The target was profilin from Clupeocephala.

Target sequence: MADWADYIKVTLKDKLIKDVAVVGFYNNKAVWASKPGGLMAAISPLEVDALVGRDRGILLKMGATVGGQKVLVIRDCMVGSESEPHFVDLRTKGTDGMAITVVQTQKALVVLMGKRGVHAALINNKACAMAHYLKDHGV

Starting binder sequence: MLSYEEKREILRKKKKEFLKEIGEEKYLEKVSSENPKIAIKALRKVLKKIEEKGLPKKIEDKFLELMLEHFMLVGNHYKNQ

Here is the predicted structure of the unmutated complex.
Amino acid sequence: MADWADYIKVTLKDKLIKDVAVVGFYNNKAVWASKPGGLMAAISPLEVDALVGRDRGILLKMGATVGGQKVLVIRDCMVGSESEPHFVDLRTKGTDGMAITVVQTQKALVVLMGKRGVHAALINNKACAMAHYLKDHGV
Amino acid sequence: MLSYEEKREILRKKKKEFLKEIGEEKYLEKVSSENPKIAIKALRKVLKKIEEKGLPKKIEDKFLELMLEHFMLVGNHYKNQ
Repeated sequence: MADWADYIKVTLKDKLIKDVAVVGFYNNKAVWASKPGGLMAAISPLEVDALVGRDRGILLKMGATVGGQKVLVIRDCMVGSESEPHFVDLRTKGTDGMAITVVQTQKALVVLMGKRGVHAALINNKACAMAHYLKDHGV
Repeated sequence: MLSYEEKREILRKKKKEFLKEIGEEKYLEKVSSENPKIAIKALRKVLKKIEEKGLPKKIEDKFLELMLEHFMLVGNHYKNQ
């Protein structure tokens, strides 16, 4: 999907963003587009299932991986009312803990990773704006 | 403080000046669309024109930054609705 590659290219002009991917939701759980050579390019269908699964308990207590990166859940809003954004805020384990937000669109997840030191609230705002723009038009 | 529509118009003028400079002003309405399907398709077409004309990386970067501003402006406006 060449259109998604161009959207990724635009997103990466934001100097606070380290990595980005658009990942299929349910019917095609592959990475649709990502930063070439980026960590989020390695997101797997099993990781998608853990992030969007209805049983939130394991994710909240044990964390998960995203693109092979071990993460802890900071805030989980992935399952909730239709009127609210559906996202999960994560942080990579380790001394350089980087913010990751995963936001659900209609058919995909927008995965946005901030650079070291970038505040998680900024990454969440950016990811939600990206996802909402796509969601309004069936993506 | 500027309204959403005032911000849209300022950004539209920046895009118009850019597109005129590279001879692609016909894409202005499409790259300014609030409809992501239209705007993303137009983004691809303009990037292809920049490549075909052999324009420098700096020109491509300027266009990408304008479109980032567009997507963030529109996305922020509608994310709470």

All structures and binding outcomes here were predicted by computer rather than measured.

The first round tried F71I, which was predicted to weaken the complex greatly relative to the starting binder, our initial reference. On binder helix 4, Phe71 had rested against the target's Tyr7, Val10 and Tyr133. With isoleucine, the binder settled into a different pose, where Ile71 met target Met62. A shorter, beta-branched side chain probably fitted the original hydrophobic patch poorly, and Phe71 stayed.

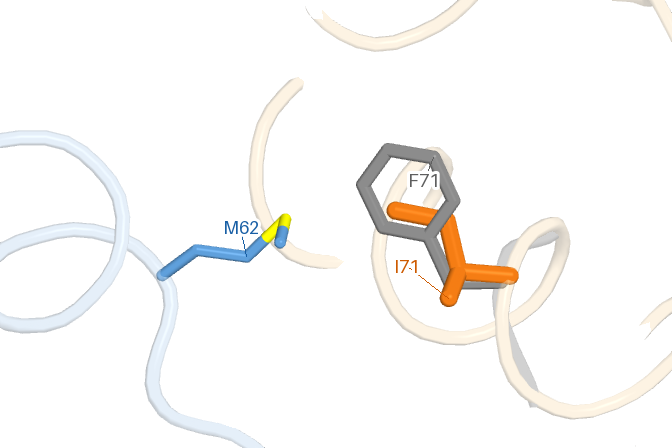
F71I near target Met62, with the old binder laid onto the new pose, the old side chain gray, the new one orange and the target blue. Each close-up shows one of several predicted models, with close polar atoms joined by dashes; only those that persist from model to model count as bonds in the text.

Next came E60L, M67L and K79R, with which the modelled binder gripped profilin far less well. Binder Glu60 had formed a salt bridge with target Lys9, binder Met67 had touched target Val10, and binder Lys79 had reached the target's Asn125 and His132. The variant could not be placed reliably, so its contacts offered no explanation, and all three mutations were dropped.

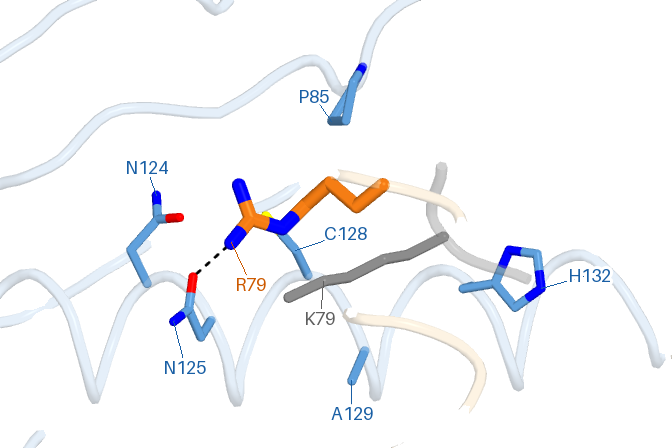
K79R among target Pro85, Asn125, Cys128, Ala129 and His132.

For K79L, the prediction against profilin was favorable. The binder's lysine had hydrogen-bonded to target Asn125 and leaned on target His132. Leucine gave up that bond but nestled among the target's Pro85, Cys128, Ala129 and His132. This largely nonpolar surface apparently suited a hydrocarbon side chain better than a charged one. Elsewhere, binder Glu34 gained backbone hydrogen bonds with the target's Tyr133 and His137. This variant became the reference.

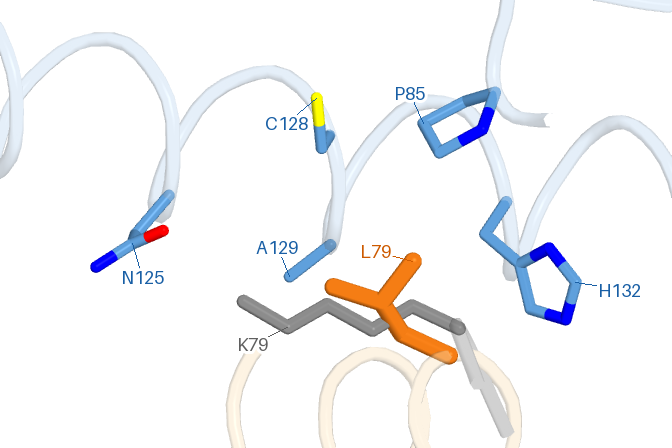
K79L beside target Pro85, Asn125, Cys128, Ala129 and His132.

As I read it, I40F on binder helix 3 was a non-event for predicted binding. Ile40 had lain against the target's Asp3 and Tyr7, whereas phenylalanine met target Tyr133. Binder Arg44 gained a salt bridge to target Asp6, while binder Ser33 and Glu34 lost their backbone hydrogen bonds with Tyr133. The gains and losses may have cancelled, and Ile40 was retained.

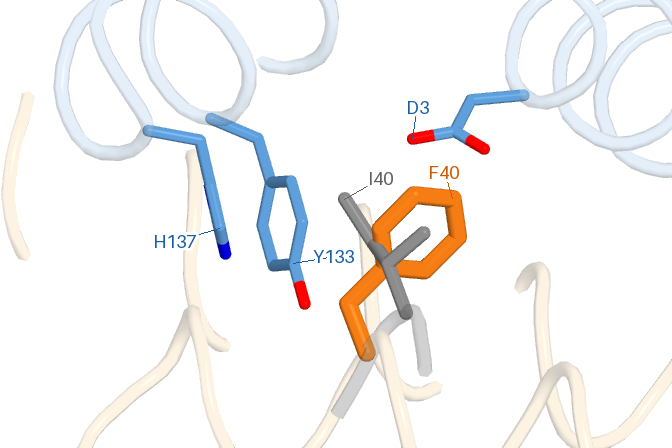
I40F with target Asp3, Tyr133 and His137, the old binder laid onto the new pose.

With D61E in place, the binder was computed to fall far below the reference. Binder Asp61 had sat against target Lys13 and formed a salt bridge with it, but glutamate only grazed that lysine. Backbone hydrogen bonds from the binder's Ser33 and Glu34 also disappeared. Since the charge was unchanged, the extra methylene probably spoiled the geometry of the pair. Asp61 stayed.

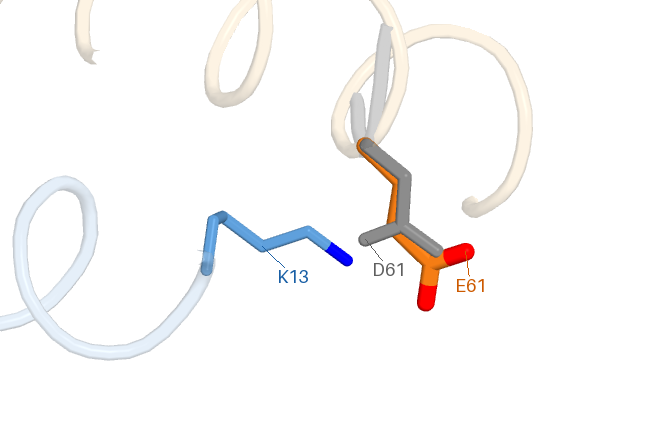
D61E next to target Lys13.

The combination of P36K, F71Y and Y78Q was expected to weaken the complex severely. Binder Pro36 had touched the target's Tyr133, Leu134 and His137, binder Phe71 had covered the hydrophobic patch, and binder Tyr78 had made a backbone hydrogen bond with target His132. Burying new polar groups may have been costly, but no dependable pose emerged and no single mutation could be blamed. None was kept.

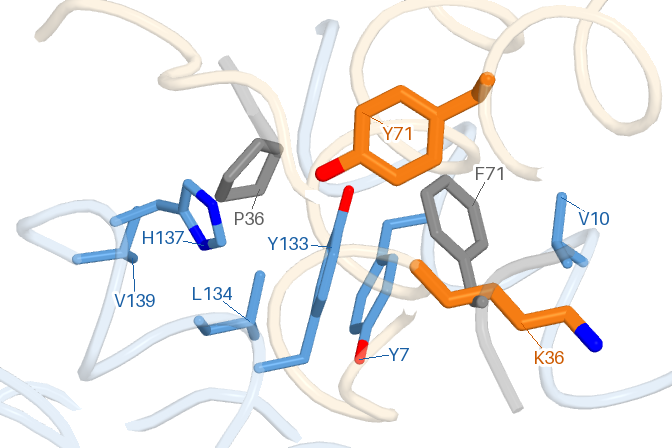
F71Y and P36K laid onto the earlier pose, near target Tyr7, Val10, Tyr133, Leu134 and His137.

With L79R, the binder's predicted grip was much poorer. Arginine still touched the target's Cys128 and His132, but lost leucine's contacts with target Pro85 and Ala129, and binder Glu34 lost its backbone hydrogen bonds to profilin. Like the earlier lysine, arginine presumably brought charge to a surface better served by nonpolar packing. The reference kept Leu79.

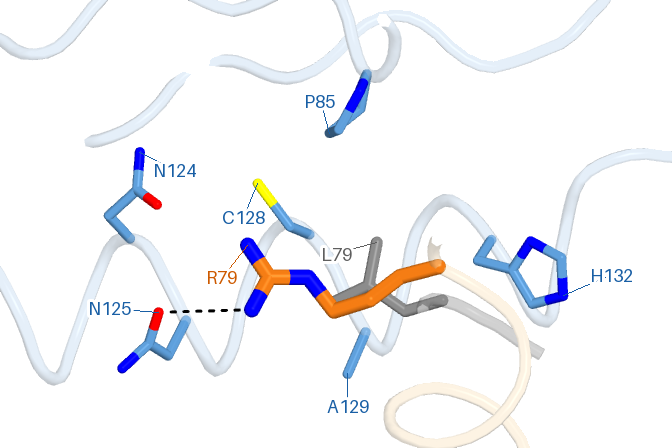
L79R facing target Pro85, Cys128, Ala129 and His132.

For M72Q, the computed verdict was favorable. Binder Met72 had rested on target Lys126, whereas glutamine hydrogen-bonded to target Asp14. An amide can donate a hydrogen bond to a carboxylate, which methionine cannot, and this plausibly explained the gain. Binder Arg44 also picked up a salt bridge to target Asp6, although binder Ser33, Glu34 and Pro36 shed some contacts. M72Q joined K79L in the reference.

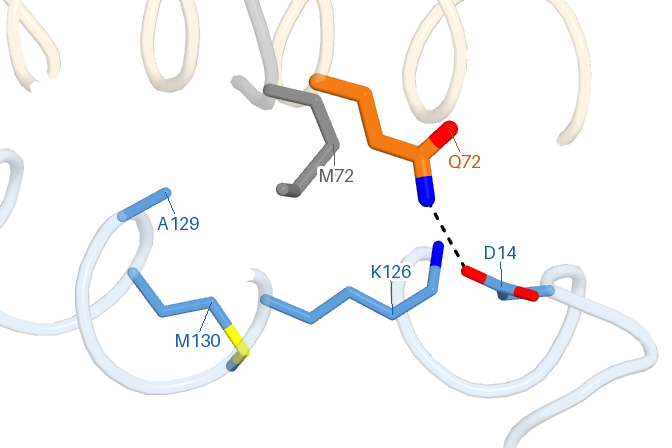
M72Q with target Asp14, Lys126, Ala129 and Met130.

To my eye, A39K, L43Y and E60M together were a heavy loss for predicted binding. Binder Ala39 had made no lasting contact, binder Leu43 had lain against the target's Asp6 and Val10, and binder Glu60 had paired with target Lys9. Crowding by tyrosine or removal of the salt bridge could have mattered, but without a trustworthy pose these remained guesses. The set was discarded.

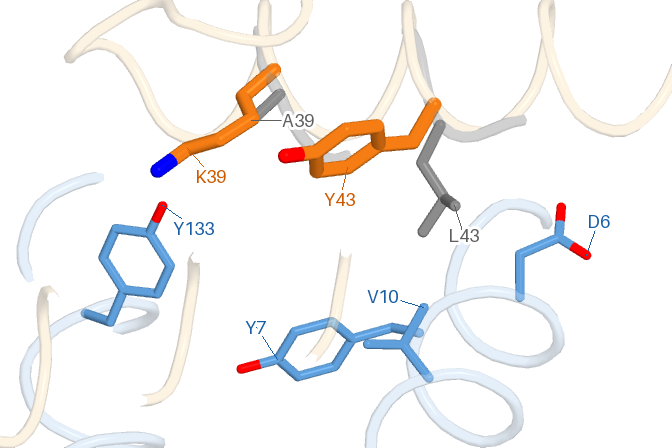
L43Y and A39K laid onto the earlier pose, near target Asp6, Tyr7, Val10 and Tyr133.

With N76Q in place, the modelled binder outperformed the reference. Binder Asn76 had only brushed the target's Asn125 and Ala129, while glutamine formed a hydrogen bond with Asn125. Here an extra methylene seemed to bring the same functional group within reach of a partner. Binder Pro36 and Tyr78 also gained packing against target Leu134 and His137, respectively, though binder Arg44 lost its bridge to target Asp6. N76Q was carried forward.

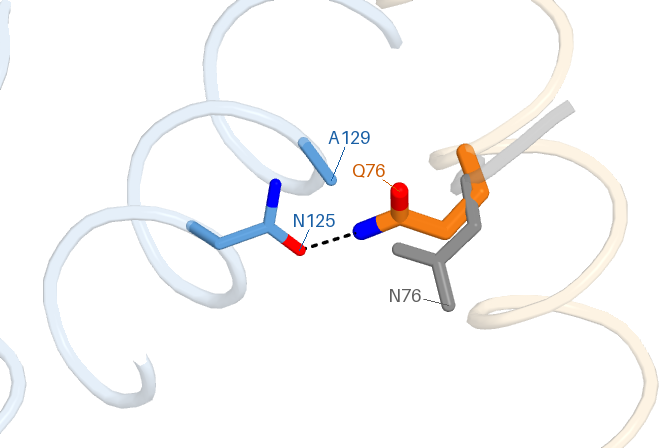
N76Q beside target Asn125 and Ala129.

The next round tried F71M, which was expected to weaken the complex. Methionine touched the same target residues as phenylalanine, namely Tyr7, Val10 and Tyr133, so the partners alone did not explain the decline. A flexible chain may have packed less snugly than a ring. Binder Glu34 also lost its backbone bond with target Tyr133, and binder Tyr78 left target His137. The reference was unchanged.

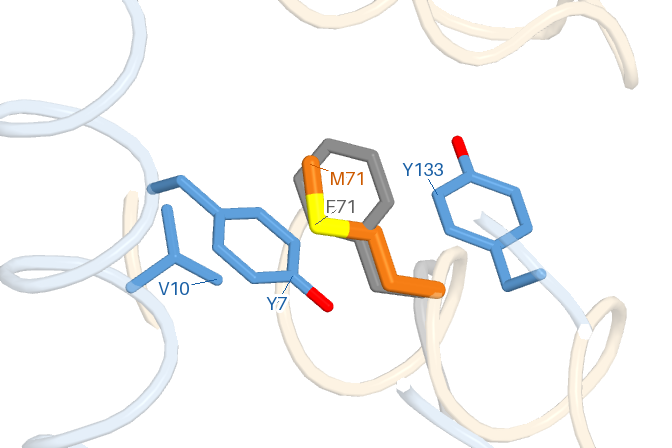
F71M among target Tyr7, Val10 and Tyr133.

With I40F, F71M and Y78K, the binder was predicted to hold profilin about as well as the reference. Binder Phe40 kept target Tyr7 and traded target Asp3 for Tyr133, while binder Met71 kept phenylalanine's partners. Binder Tyr78 had contacted the target's His132, Tyr133 and His137; lysine lay against His132 and formed a salt bridge with target Asp136. That bridge may have offset the cost of methionine, but it was not tested alone. The set was not adopted.

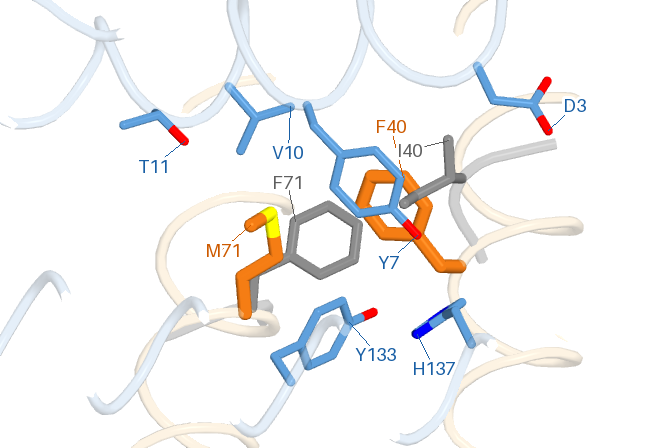
F71M and I40F with target Asp3, Tyr7, Val10 and Tyr133.

For K15L, L43V and L68N together, the forecast was unfavorable. Binder position 15 had no stable contact with either side chain. At binder position 43, valine lost target Asp6 and scarcely reached target Val10, while at position 68, asparagine kept the target's Val10 and Asp14 but lost Lys13. The bridge from binder Glu60 to target Lys9 also went. Thinner packing along this target helix was a likely cause, and the mutations were dropped.

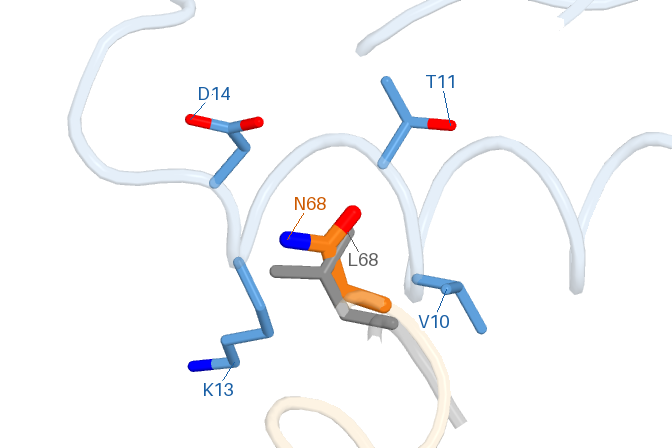
L68N near target Val10, Thr11, Lys13 and Asp14.

The way I saw it, L68M was a loss for modelled binding. Binder Leu68 had spanned the target's Val10, Lys13 and Asp14, and methionine retained only the latter two. Hydrophobic character alone seemed insufficient, with leucine's branched shape perhaps fitting better against the valine. Leu68 stayed.

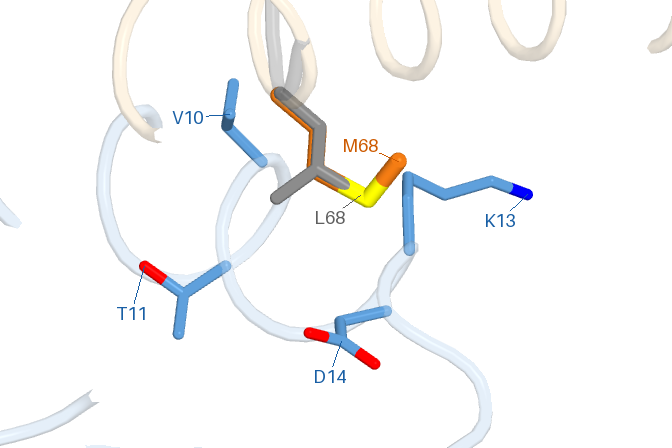
L68M beside target Val10, Thr11, Lys13 and Asp14.

With L79R in place, now alongside Gln72 and Gln76, the binder was predicted to underperform the reference by a wide margin. Arginine preserved leucine's contacts with the target's Cys128, Ala129 and His132, and even added a hydrogen bond to the backbone of target Asn125. That bond probably could not repay the cost of stripping water from a charged group. Leucine was again retained.

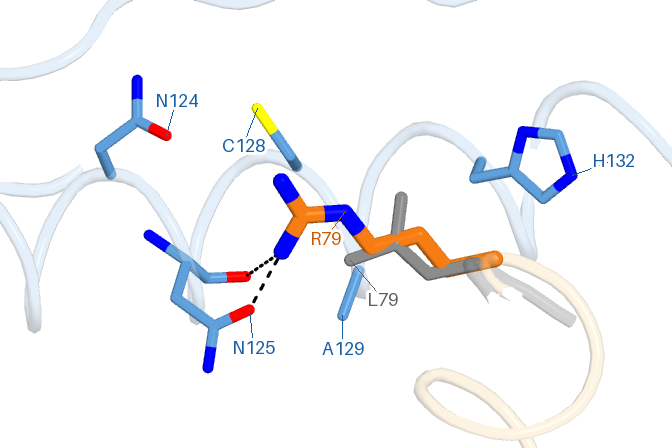
L79R with target Asn125, Cys128, Ala129 and His132.

On its own, L68N was expected to weaken the complex sharply. The binder's asparagine still touched target Val10 and Lys13 but lost leucine's contact with target Asp14, and a small polar amide was presumably a poor cover for Val10. The same mutation had cost less in company with K15L and L43V, a difference the contacts did not explain. It was set aside.

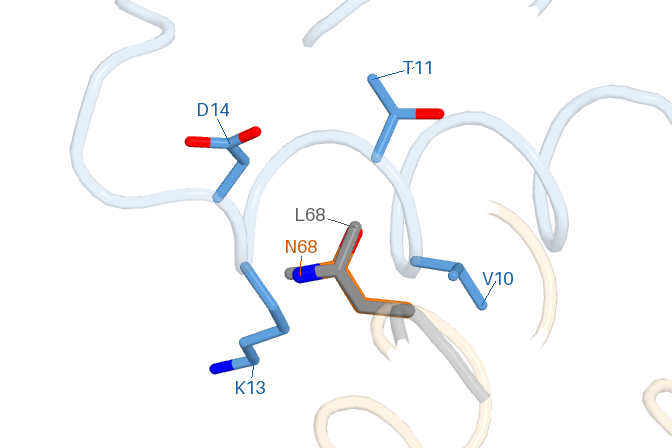
L68N facing target Val10, Thr11, Lys13 and Asp14.

With M1S, F71M and Y78K, the modelled binder gripped profilin better. Binder position 1 made no lasting contact before or after. Binder Met71 kept target Tyr133 and exchanged the target's Tyr7 and Val10 for Thr11, while binder Pro36 gained a backbone hydrogen bond with Tyr7. Binder Lys78 gave up tyrosine's packing on target Tyr133 and His137, rested on target His132 and formed a salt bridge with target Asp136. Since F71M alone had been unfavorable, the bridge was a plausible contributor, though its effect was not isolated. All three mutations entered the reference.

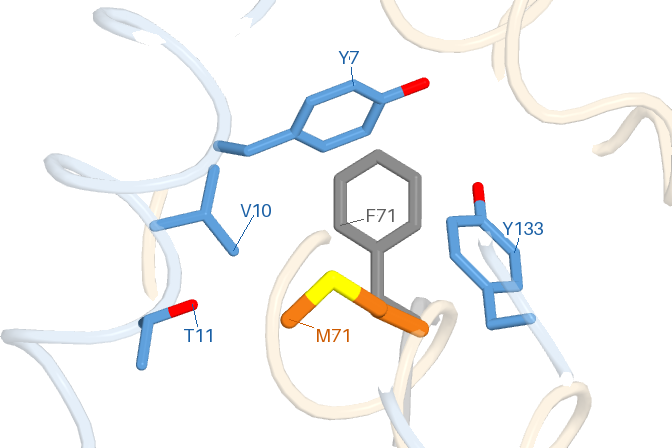
F71M beside target Tyr7, Val10, Thr11 and Tyr133.

For N35S, the prediction showed essentially no effect. This binder loop position had no persistent contact with profilin in the reference, and serine made none either. Exchanging one small polar residue for another apparently mattered little there, and Asn35 remained.

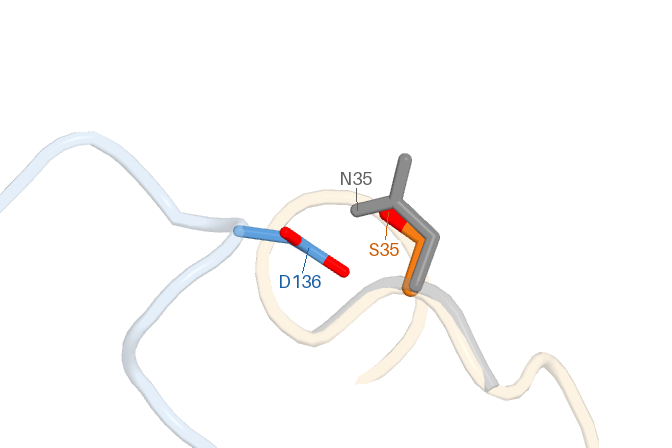
N35S near target Asp136.

The best design overall carried M1S, F71M, M72Q, N76Q, Y78K and K79L. It had a confidently modelled interface and was predicted to bind far better than the starting binder.

Final binder sequence: SLSYEEKREILRKKKKEFLKEIGEEKYLEKVSSENPKIAIKALRKVLKKIEEKGLPKKIEDKFLELMLEHMQLVGQHKLNQ

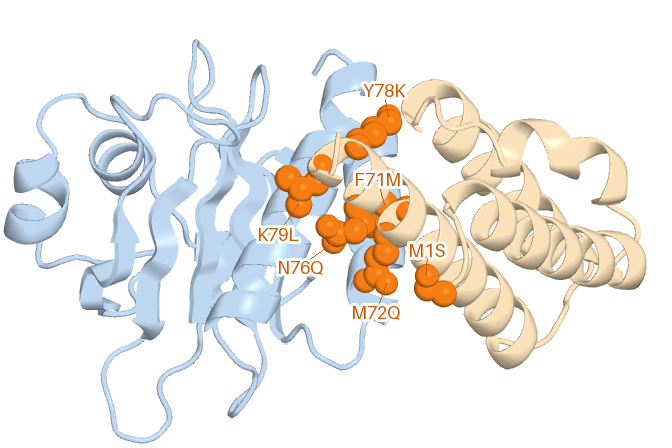
The whole final complex, with the target pale blue, the binder pale orange and side chains that differ from the start as orange spheres.

Taken together, the predictions favored nonpolar packing from binder helices 3 and 4. The clearest preferences were leucine at binder position 79, against the target's Pro85, Cys128, Ala129 and His132, and leucine at 68, across the target's Val10, Lys13 and Asp14. Binder position 71 suited a large hydrophobic side chain beside target Tyr133: phenylalanine, or methionine in combinations that included Lys78. The binder's Pro36, Ile40, Leu43, Leu64, Met67 and Val74 supplied further packing.

Around that core, the predictions favored polar side chains of suitable reach. Binder Asp61 paired with target Lys13, binder Gln72 with target Asp14, binder Lys78 with target Asp136, and binder Arg44 with the target's Asp3 and Asp6. Glutamine was also preferred at binder position 76, although its bond to target Asn125 was not evident in the final complex. The binder changes to avoid, by these predictions, were positive charge at 79, asparagine or methionine at 68, isoleucine at 71 and the longer glutamate at 61.